Target, an anti-sigma factor antagonist from a Solirubrobacterales bacterium (possibly a single domain): MQCAATPLRIETVERGGSLVLVVEGELDIATSPALDEALVRARATNAPRIVVQLDGVSFIDSTGLHVLIKHTGATVGHARIHLTKGSPQTQRLFELSGAFDYLPFVVD

Starting antibody Fv: VH: QVQLVQSGAEMKKPGSSVKVSCKASGGEETFFVFDWVRQAPGQGLEWMGGINTLFGKSKYAEKFQGRLTITADRATNTAYMELSSLRFEDTAIYYCARRDFLGIGGHTDFYWGQGTLVTVSS VL: DIVMTQSPLSLPVTPGEPASISCRSNQSAVNFFGFSLINWYLQRPGQSPQVLIYFADEREPGVPDRFSGSGSGTDFTLKISRVEAEDVGVYYCMQSLFGRFTFGPGTKVDIK

Structure prediction before any mutation:
Amino acid sequence: MQCAATPLRIETVERGGSLVLVVEGELDIATSPALDEALVRARATNAPRIVVQLDGVSFIDSTGLHVLIKHTGATVGHARIHLTKGSPQTQRLFELSGAFDYLPFVVD
Amino acid sequence: QVQLVQSGAEMKKPGSSVKVSCKASGGEETFFVFDWVRQAPGQGLEWMGGINTLFGKSKYAEKFQGRLTITADRATNTAYMELSSLRFEDTAIYYCARRDFLGIGGHTDFYWGQGTLVTVSS
Amino acid sequence: DIVMTQSPLSLPVTPGEPASISCRSNQSAVNFFGFSLINWYLQRPGQSPQVLIYFADEREPGVPDRFSGSGSGTDFTLKISRVEAEDVGVYYCMQSLFGRFTFGPGTKVDIK
């Protein structure tokens, strides 16, 4: 689907020893593959901490949430990926889905 | 739009087990949380446990740990509870409740089944 | 463990008058995201419970606007601006912190 209204943008920056994926736009079936690819690349680095900054994400559906689960579900004792809370709409989804109990949110 | 239909009433003897089903109709291909809540005659509501199908995890109230199992079958949109080692005080109406998320627009919908009477008597 | 209380436990009402039910938790019902995880349910005689309010103050679609929720922290209130005959039943508050539900004891609302 070609829609120019809200393309997903992902910027990778280094901040304070962390690799930060700054995500802006909507995470849906059309856009979530871009986040998946960005997380594959981020995991391939030696960065000791990866933060997915969701503050600019205005909408997430099930496909977007599955990408976050896929990359944060490893229990190998060295979980490197953390999520920010995101927008109020995203926080509402995370609460309703029970995500706080299972996803690695930044607590500070 | 979504309706939850539970299996029929059960008469059980002490020490046996009961399995109650809760089938969702009208809803498809979504992630949800099922919770089981019971109500003994003349008493209030008591949460027993639930299952989150997005994360594949169950939670149980401490009181029921060890004799309650909650499962879900996403292919049939059905949740189950099985309560073992039944006692007379397990006589109650057993309700399933479902919270849908990741729906259109990101809003939530809450549904309750009609209840299943389980009577434990000798 | 979380303990929920309700006041009053029995509430005789006159149709057309307001009603108010209090709910109190022994610990904050506010989660990591800042949501107040308090739901209000009505169970009419012989029926399954139905949700009225979630997140302390958000009305479920289809619930009349005479029902409203308020509060924060440990103290929450359900108000009915003008009671109707169909509003009789038992009202439960419930908190859902950590994906675990604790119901209050219920408030029985009857027409007097």

The target's site combines helical residues, including L65, I69, R92, E95, L96 and Y102, with loop residues such as K85, F105 and V107. Numbering runs sequentially along each chain, without an antibody numbering scheme. All structures and binding effects here are computed, and none is measured. Each variant is compared with the baseline, the best design so far.

## Heavy-chain L102N

What does heavy-chain L102N do in CDR-H3? Predicted binding is essentially unchanged, and the baseline stays. Leucine rests against target S62, L65 and L93, whereas polar asparagine finds no lasting partner, so those contacts appear dispensable.

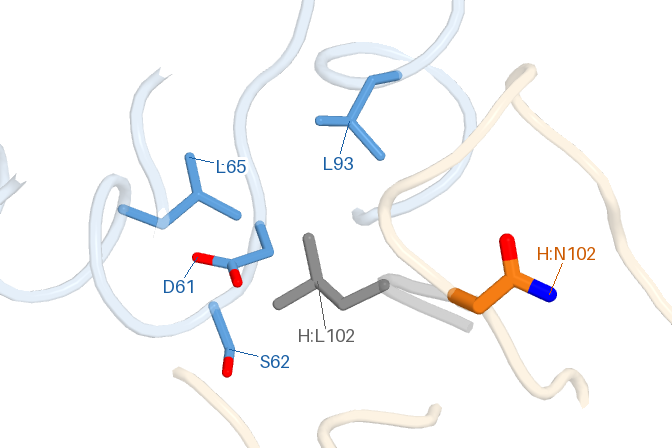
Heavy-chain L102N near target S62, L65 and L93, with the old side chain gray, the new one orange and target residues blue. Dashes in these pictures mark polar contacts in a single prediction; the text follows the consensus of the predictions, so the two can differ.

## Light-chain F33L and F35D

How do light-chain F33L and F35D fare in CDR-L1? This variant is far less likely to bind, by the model. Light-chain F33 lies against target K85, Q91, F94, E95, F100 and F105, and light-chain F35 against Q91, R92 and E95. The variant cannot be placed reliably. Aspartate might be repelled by target E95, but the two mutations' effects are inseparable.

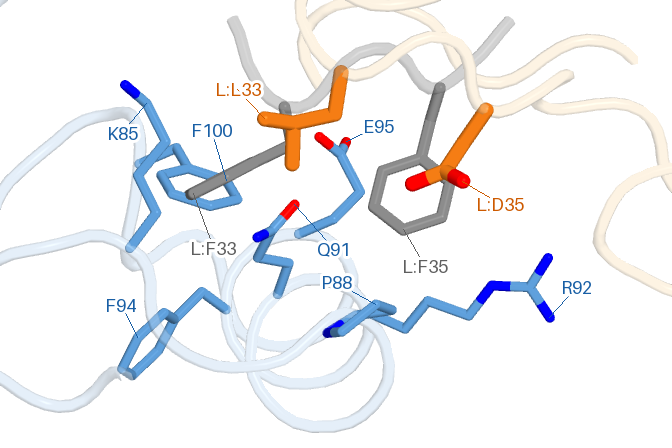
Light-chain F33L and F35D near target Q91, R92, E95 and F100.

## Heavy-chain F55L

Does heavy-chain F55L matter in CDR-H2? Predicted binding stays about level, and the baseline is kept. Leucine retains the ring's contacts with target I69 and Y102 but loses A99 and L103, and some light-chain contacts with target K85 and E95 lapse. In this setting, a smaller hydrophobic group seems sufficient.

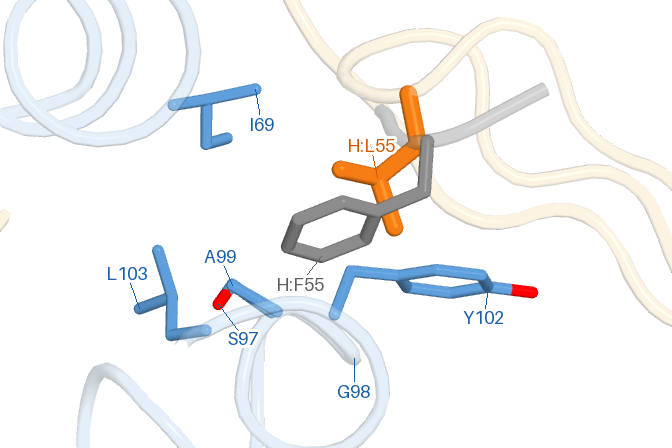
Heavy-chain F55L near target I69, A99, Y102 and L103.

## Light-chain F33P

What follows from light-chain F33P? It is predicted to boost binding and becomes the baseline. Of the phenylalanine's broad patch, proline keeps only target F100, and light-chain F32 loses its backbone hydrogen bond to target K85. Meanwhile, heavy-chain F55 gains target G98, and heavy-chain K59 gains target Y102. Proline restricts the backbone and may settle CDR-L1 into a useful shape, though the contacts alone leave the gain unexplained.

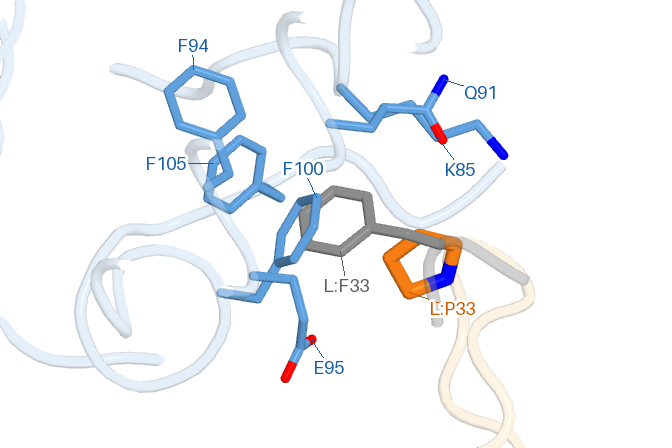
Light-chain F33P near target K85, F100 and F105.

## Light-chain F32R

How does light-chain F32R fare next door? It is predicted to diminish binding. Phenylalanine nestles against target F100, F105 and V107, while arginine merely grazes V107. A charged, flexible side chain probably suits this oily patch poorly.

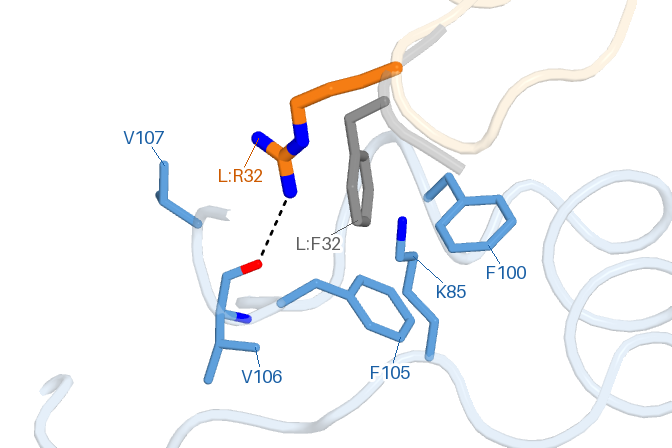
Light-chain F32R near target F100, F105 and V107.

## Heavy-chain L54H and light-chain L37H

What happens with heavy-chain L54H in CDR-H2 plus light-chain L37H in CDR-L1? Predicted binding falls sharply. The leucines touch target I69 and E95, respectively, and the variant has no trustworthy placement. Polar rings may fit poorly where leucines sat, but either mutation could be responsible.

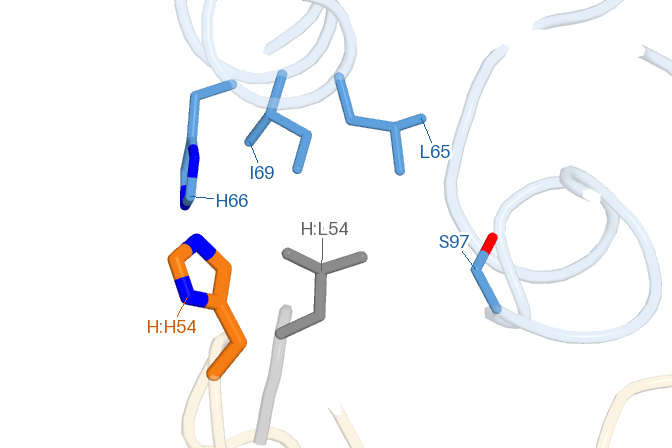
Heavy-chain L54H near target L65 and I69, with the variant laid onto the earlier design's pose.

## Heavy-chain L54W

And heavy-chain L54W on its own? By the model, it is less likely to bind. Tryptophan keeps target I69 and adds S62 and L65, while heavy-chain F101 gains target L93. Extra contact does not explain a loss; perhaps the bulky ring sits awkwardly against the helix.

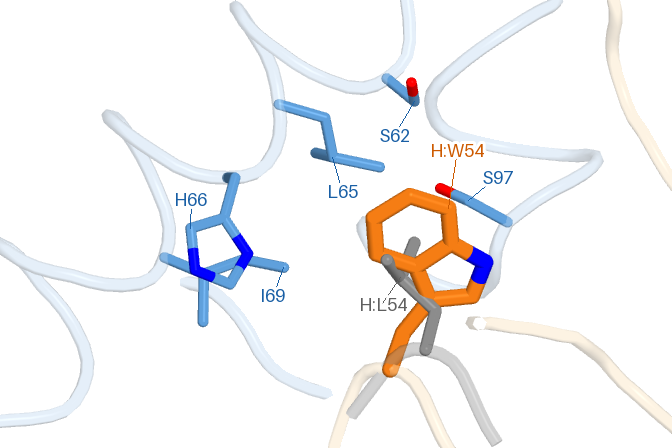
Heavy-chain L54W near target S62, L65 and I69.

## Heavy-chain T108D and light-chain F98I

What comes of heavy-chain T108D in CDR-H3 with light-chain F98I in CDR-L3? The pair is predicted to diminish binding. Threonine's contact with target L96 disappears, as does phenylalanine's faint touch on target D101, and neither replacement engages steadily. Aspartate is a poor partner for leucine, though its share of the loss is unknown.

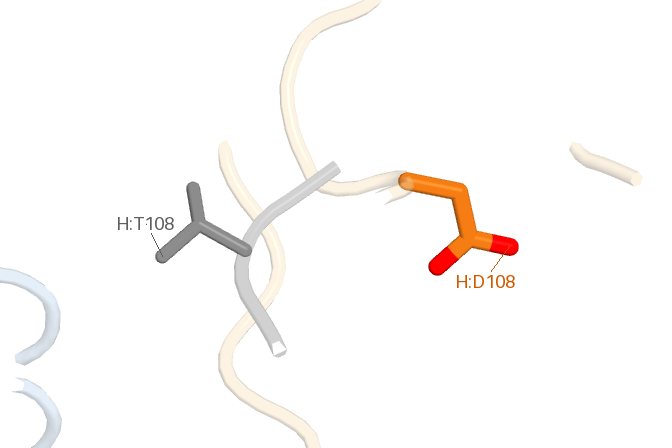
Heavy-chain T108D, with the old binder laid onto the new pose and no target residue close enough to draw.

## Light-chain Y54N and F98L

How does light-chain Y54N, in the framework, work with light-chain F98L? The variant is less likely to bind, by the model. Asparagine drops tyrosine's hydrogen bond to target R92, while leucine skims target D101 as phenylalanine did. Heavy-chain L54 gains target L65, and heavy-chain F31 loses target H66. No single change can be blamed.

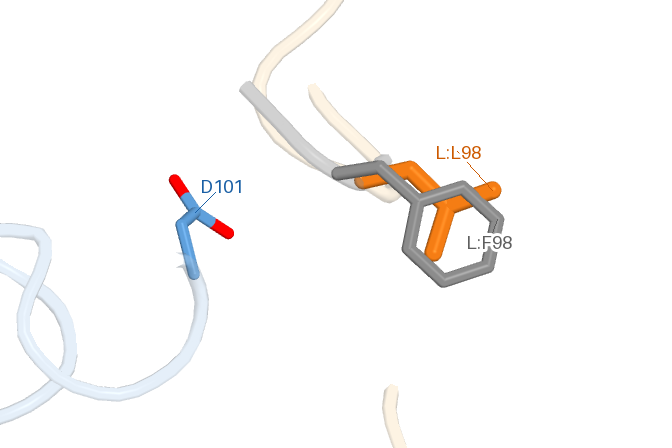
Light-chain F98L near target D101.

## Light-chain F35W and Y54P

What about light-chain F35W with light-chain Y54P? Together they are predicted to boost binding, and both enter the baseline. Tryptophan keeps target Q91 and R92, trades E95 for P88, and hydrogen-bonds to Q91, which its ring NH allows and phenylalanine cannot. Proline only brushes target R92, so tyrosine's hydrogen bond is evidently not essential. The credit belongs to the pair.

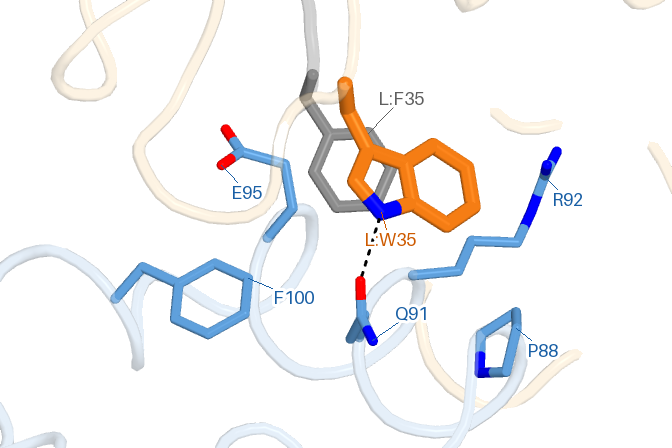
Light-chain F35W near target P88, Q91 and R92.

## Light-chain W35L

Where does light-chain W35L lead? It is predicted to diminish binding. Leucine touches only target E95, giving up P88, Q91, R92 and the hydrogen bond. Light-chain F32, P33 and F55 also lose target F105, F100 and E95, respectively. The broad ring may therefore help seat the surrounding loops.

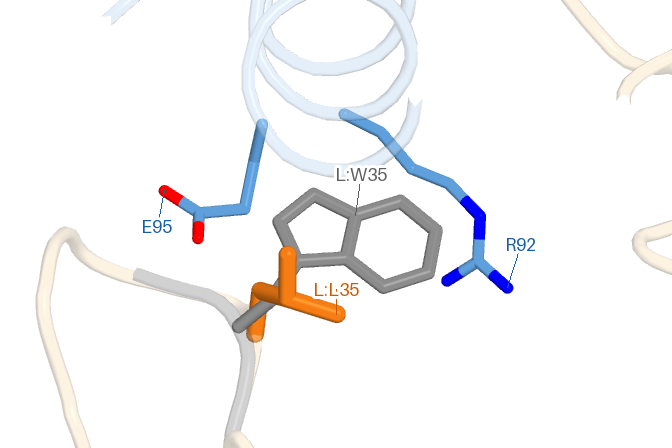
Light-chain W35L near target R92 and E95, with the old binder laid onto the new pose.

## Light-chain F32Y

What does one added hydroxyl do in light-chain F32Y? It makes the design less likely to bind, by the model. Tyrosine keeps target F100, adds K85 and hydrogen-bonds to the backbone of V106, but lets go of F105 and V107. As with arginine, polarity seems a poor exchange for hydrophobic contact here.

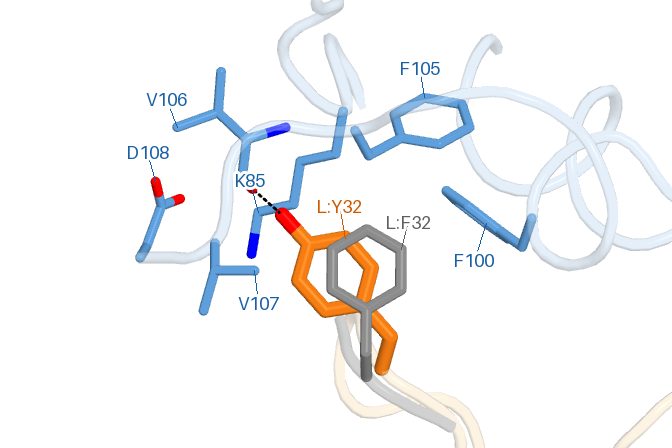
Light-chain F32Y near target F100, F105, V106 and V107.

## Heavy-chain F101Y and light-chain N31R

How do heavy-chain F101Y in CDR-H3 and light-chain N31R in CDR-L1 combine? Predicted binding declines. Tyrosine preserves the contacts with target L96 and S97, and arginine replaces a hydrogen bond to target E95 with a salt bridge. Light-chain F32, P33 and W35 lose target F105, F100 and P88, respectively, while a few contacts form with target S62, Q91 and E95. The longer arginine may displace CDR-L1, although the tyrosine could also contribute.

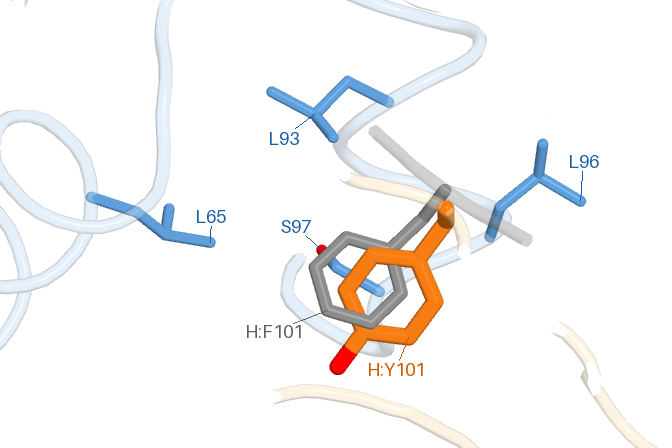
Heavy-chain F101Y near target L96 and S97.

## Heavy-chain L54F and light-chain F98Y

What results from heavy-chain L54F with light-chain F98Y? These mutations are predicted to diminish binding. Leucine sits against target L65 and I69; phenylalanine keeps L65 and reaches S62, H66 and S97, but leaves I69. The light-chain tyrosine still only grazes target D101. This echoes the tryptophan result at heavy-chain 54, without isolating the cause.

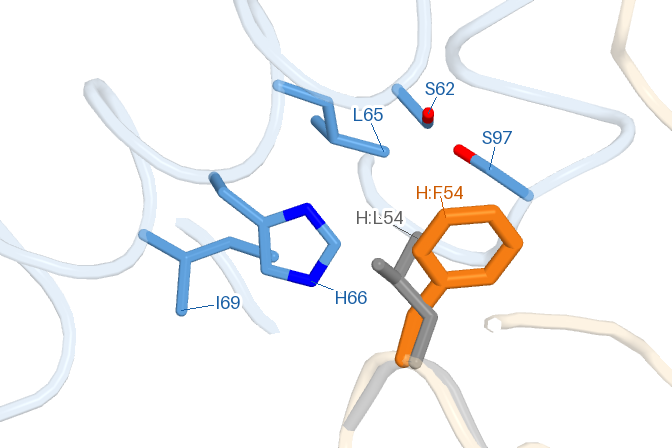
Heavy-chain L54F near target L65, H66 and I69.

## Heavy-chain N52A and light-chain L37I

What is the effect of heavy-chain N52A in CDR-H2 with light-chain L37I? By the model, binding becomes much less likely, and no dependable pose emerges. Alanine cannot make asparagine's hydrogen bond to the backbone of target S97, and isoleucine branches differently from the leucine touching target E95. Either change might matter.

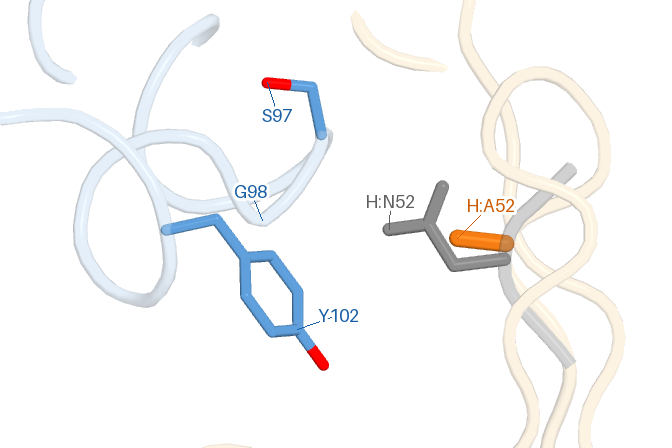
Heavy-chain N52A near target S97, with the variant laid onto the earlier design's pose.

## Heavy-chain F55L on the current baseline

How does heavy-chain F55L behave alongside the adopted light-chain mutations? This time it is predicted to diminish binding greatly. Leucine holds target I69, G98 and Y102, again losing A99 and L103. Similar losses were tolerated earlier, so these contacts alone cannot explain the difference. The altered light chain may make the complex more reliant on this ring.

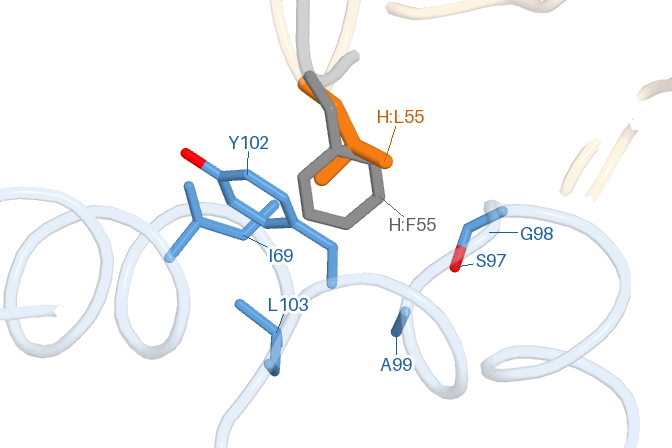
Heavy-chain F55L near target I69, G98, A99, Y102 and L103.

## Heavy-chain L54A

What does heavy-chain L54A do? The variant is less likely to bind, by the model. Alanine loses target L65 and scarcely reaches I69. Since tryptophan also fares worse, the spot seems to suit a medium-sized hydrophobic side chain.

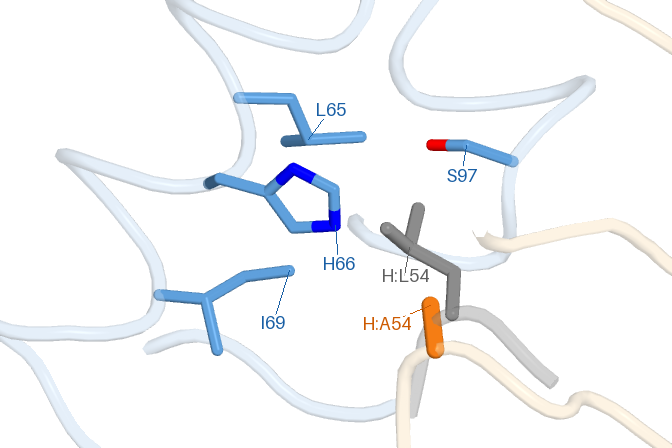
Heavy-chain L54A near target L65 and I69.

## What the predictions favor

The best design carries light-chain F33P, F35W and Y54P. It is predicted to bind better than the start, with moderate confidence in the modelled interface.

Its sequence: VH: QVQLVQSGAEMKKPGSSVKVSCKASGGEETFFVFDWVRQAPGQGLEWMGGINTLFGKSKYAEKFQGRLTITADRATNTAYMELSSLRFEDTAIYYCARRDFLGIGGHTDFYWGQGTLVTVSS VL: DIVMTQSPLSLPVTPGEPASISCRSNQSAVNFPGWSLINWYLQRPGQSPQVLIPFADEREPGVPDRFSGSGSGTDFTLKISRVEAEDVGVYYCMQSLFGRFTFGPGTKVDIK

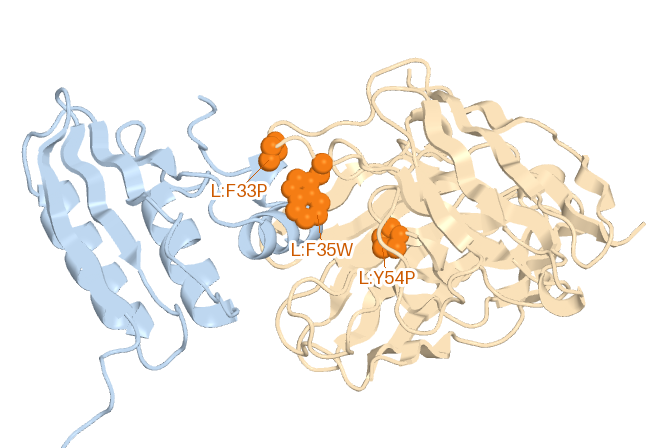
The final complex, with the target pale blue, the binder pale orange and side chains that differ from the start as orange spheres.

On the light chain, the predictions favor phenylalanine at 32 against target F100, F105 and V107, proline at 33, and tryptophan at 35 against target P88, Q91 and R92. Proline at 54 has support only alongside that tryptophan. On the heavy chain, they favor leucine at 54 against target L65 and I69, and phenylalanine at 55 reaching target A99, Y102 and L103.

Polar contacts surround these patches: heavy-chain N52 with the target S97 backbone, heavy-chain K59 with target D101, light-chain N31 with target E95, and both heavy-chain D109 and light-chain E58 with target R92. None is tested alone. Light-chain L37 is prudent to keep, since both paired variants replacing it fare far worse.

The predictions disfavor polar groups at light-chain 32, leucine at light-chain 35, and much larger or smaller residues at heavy-chain 54. They also warn against assuming that extra contacts help, or that a mutation tolerated in one baseline will be tolerated in another.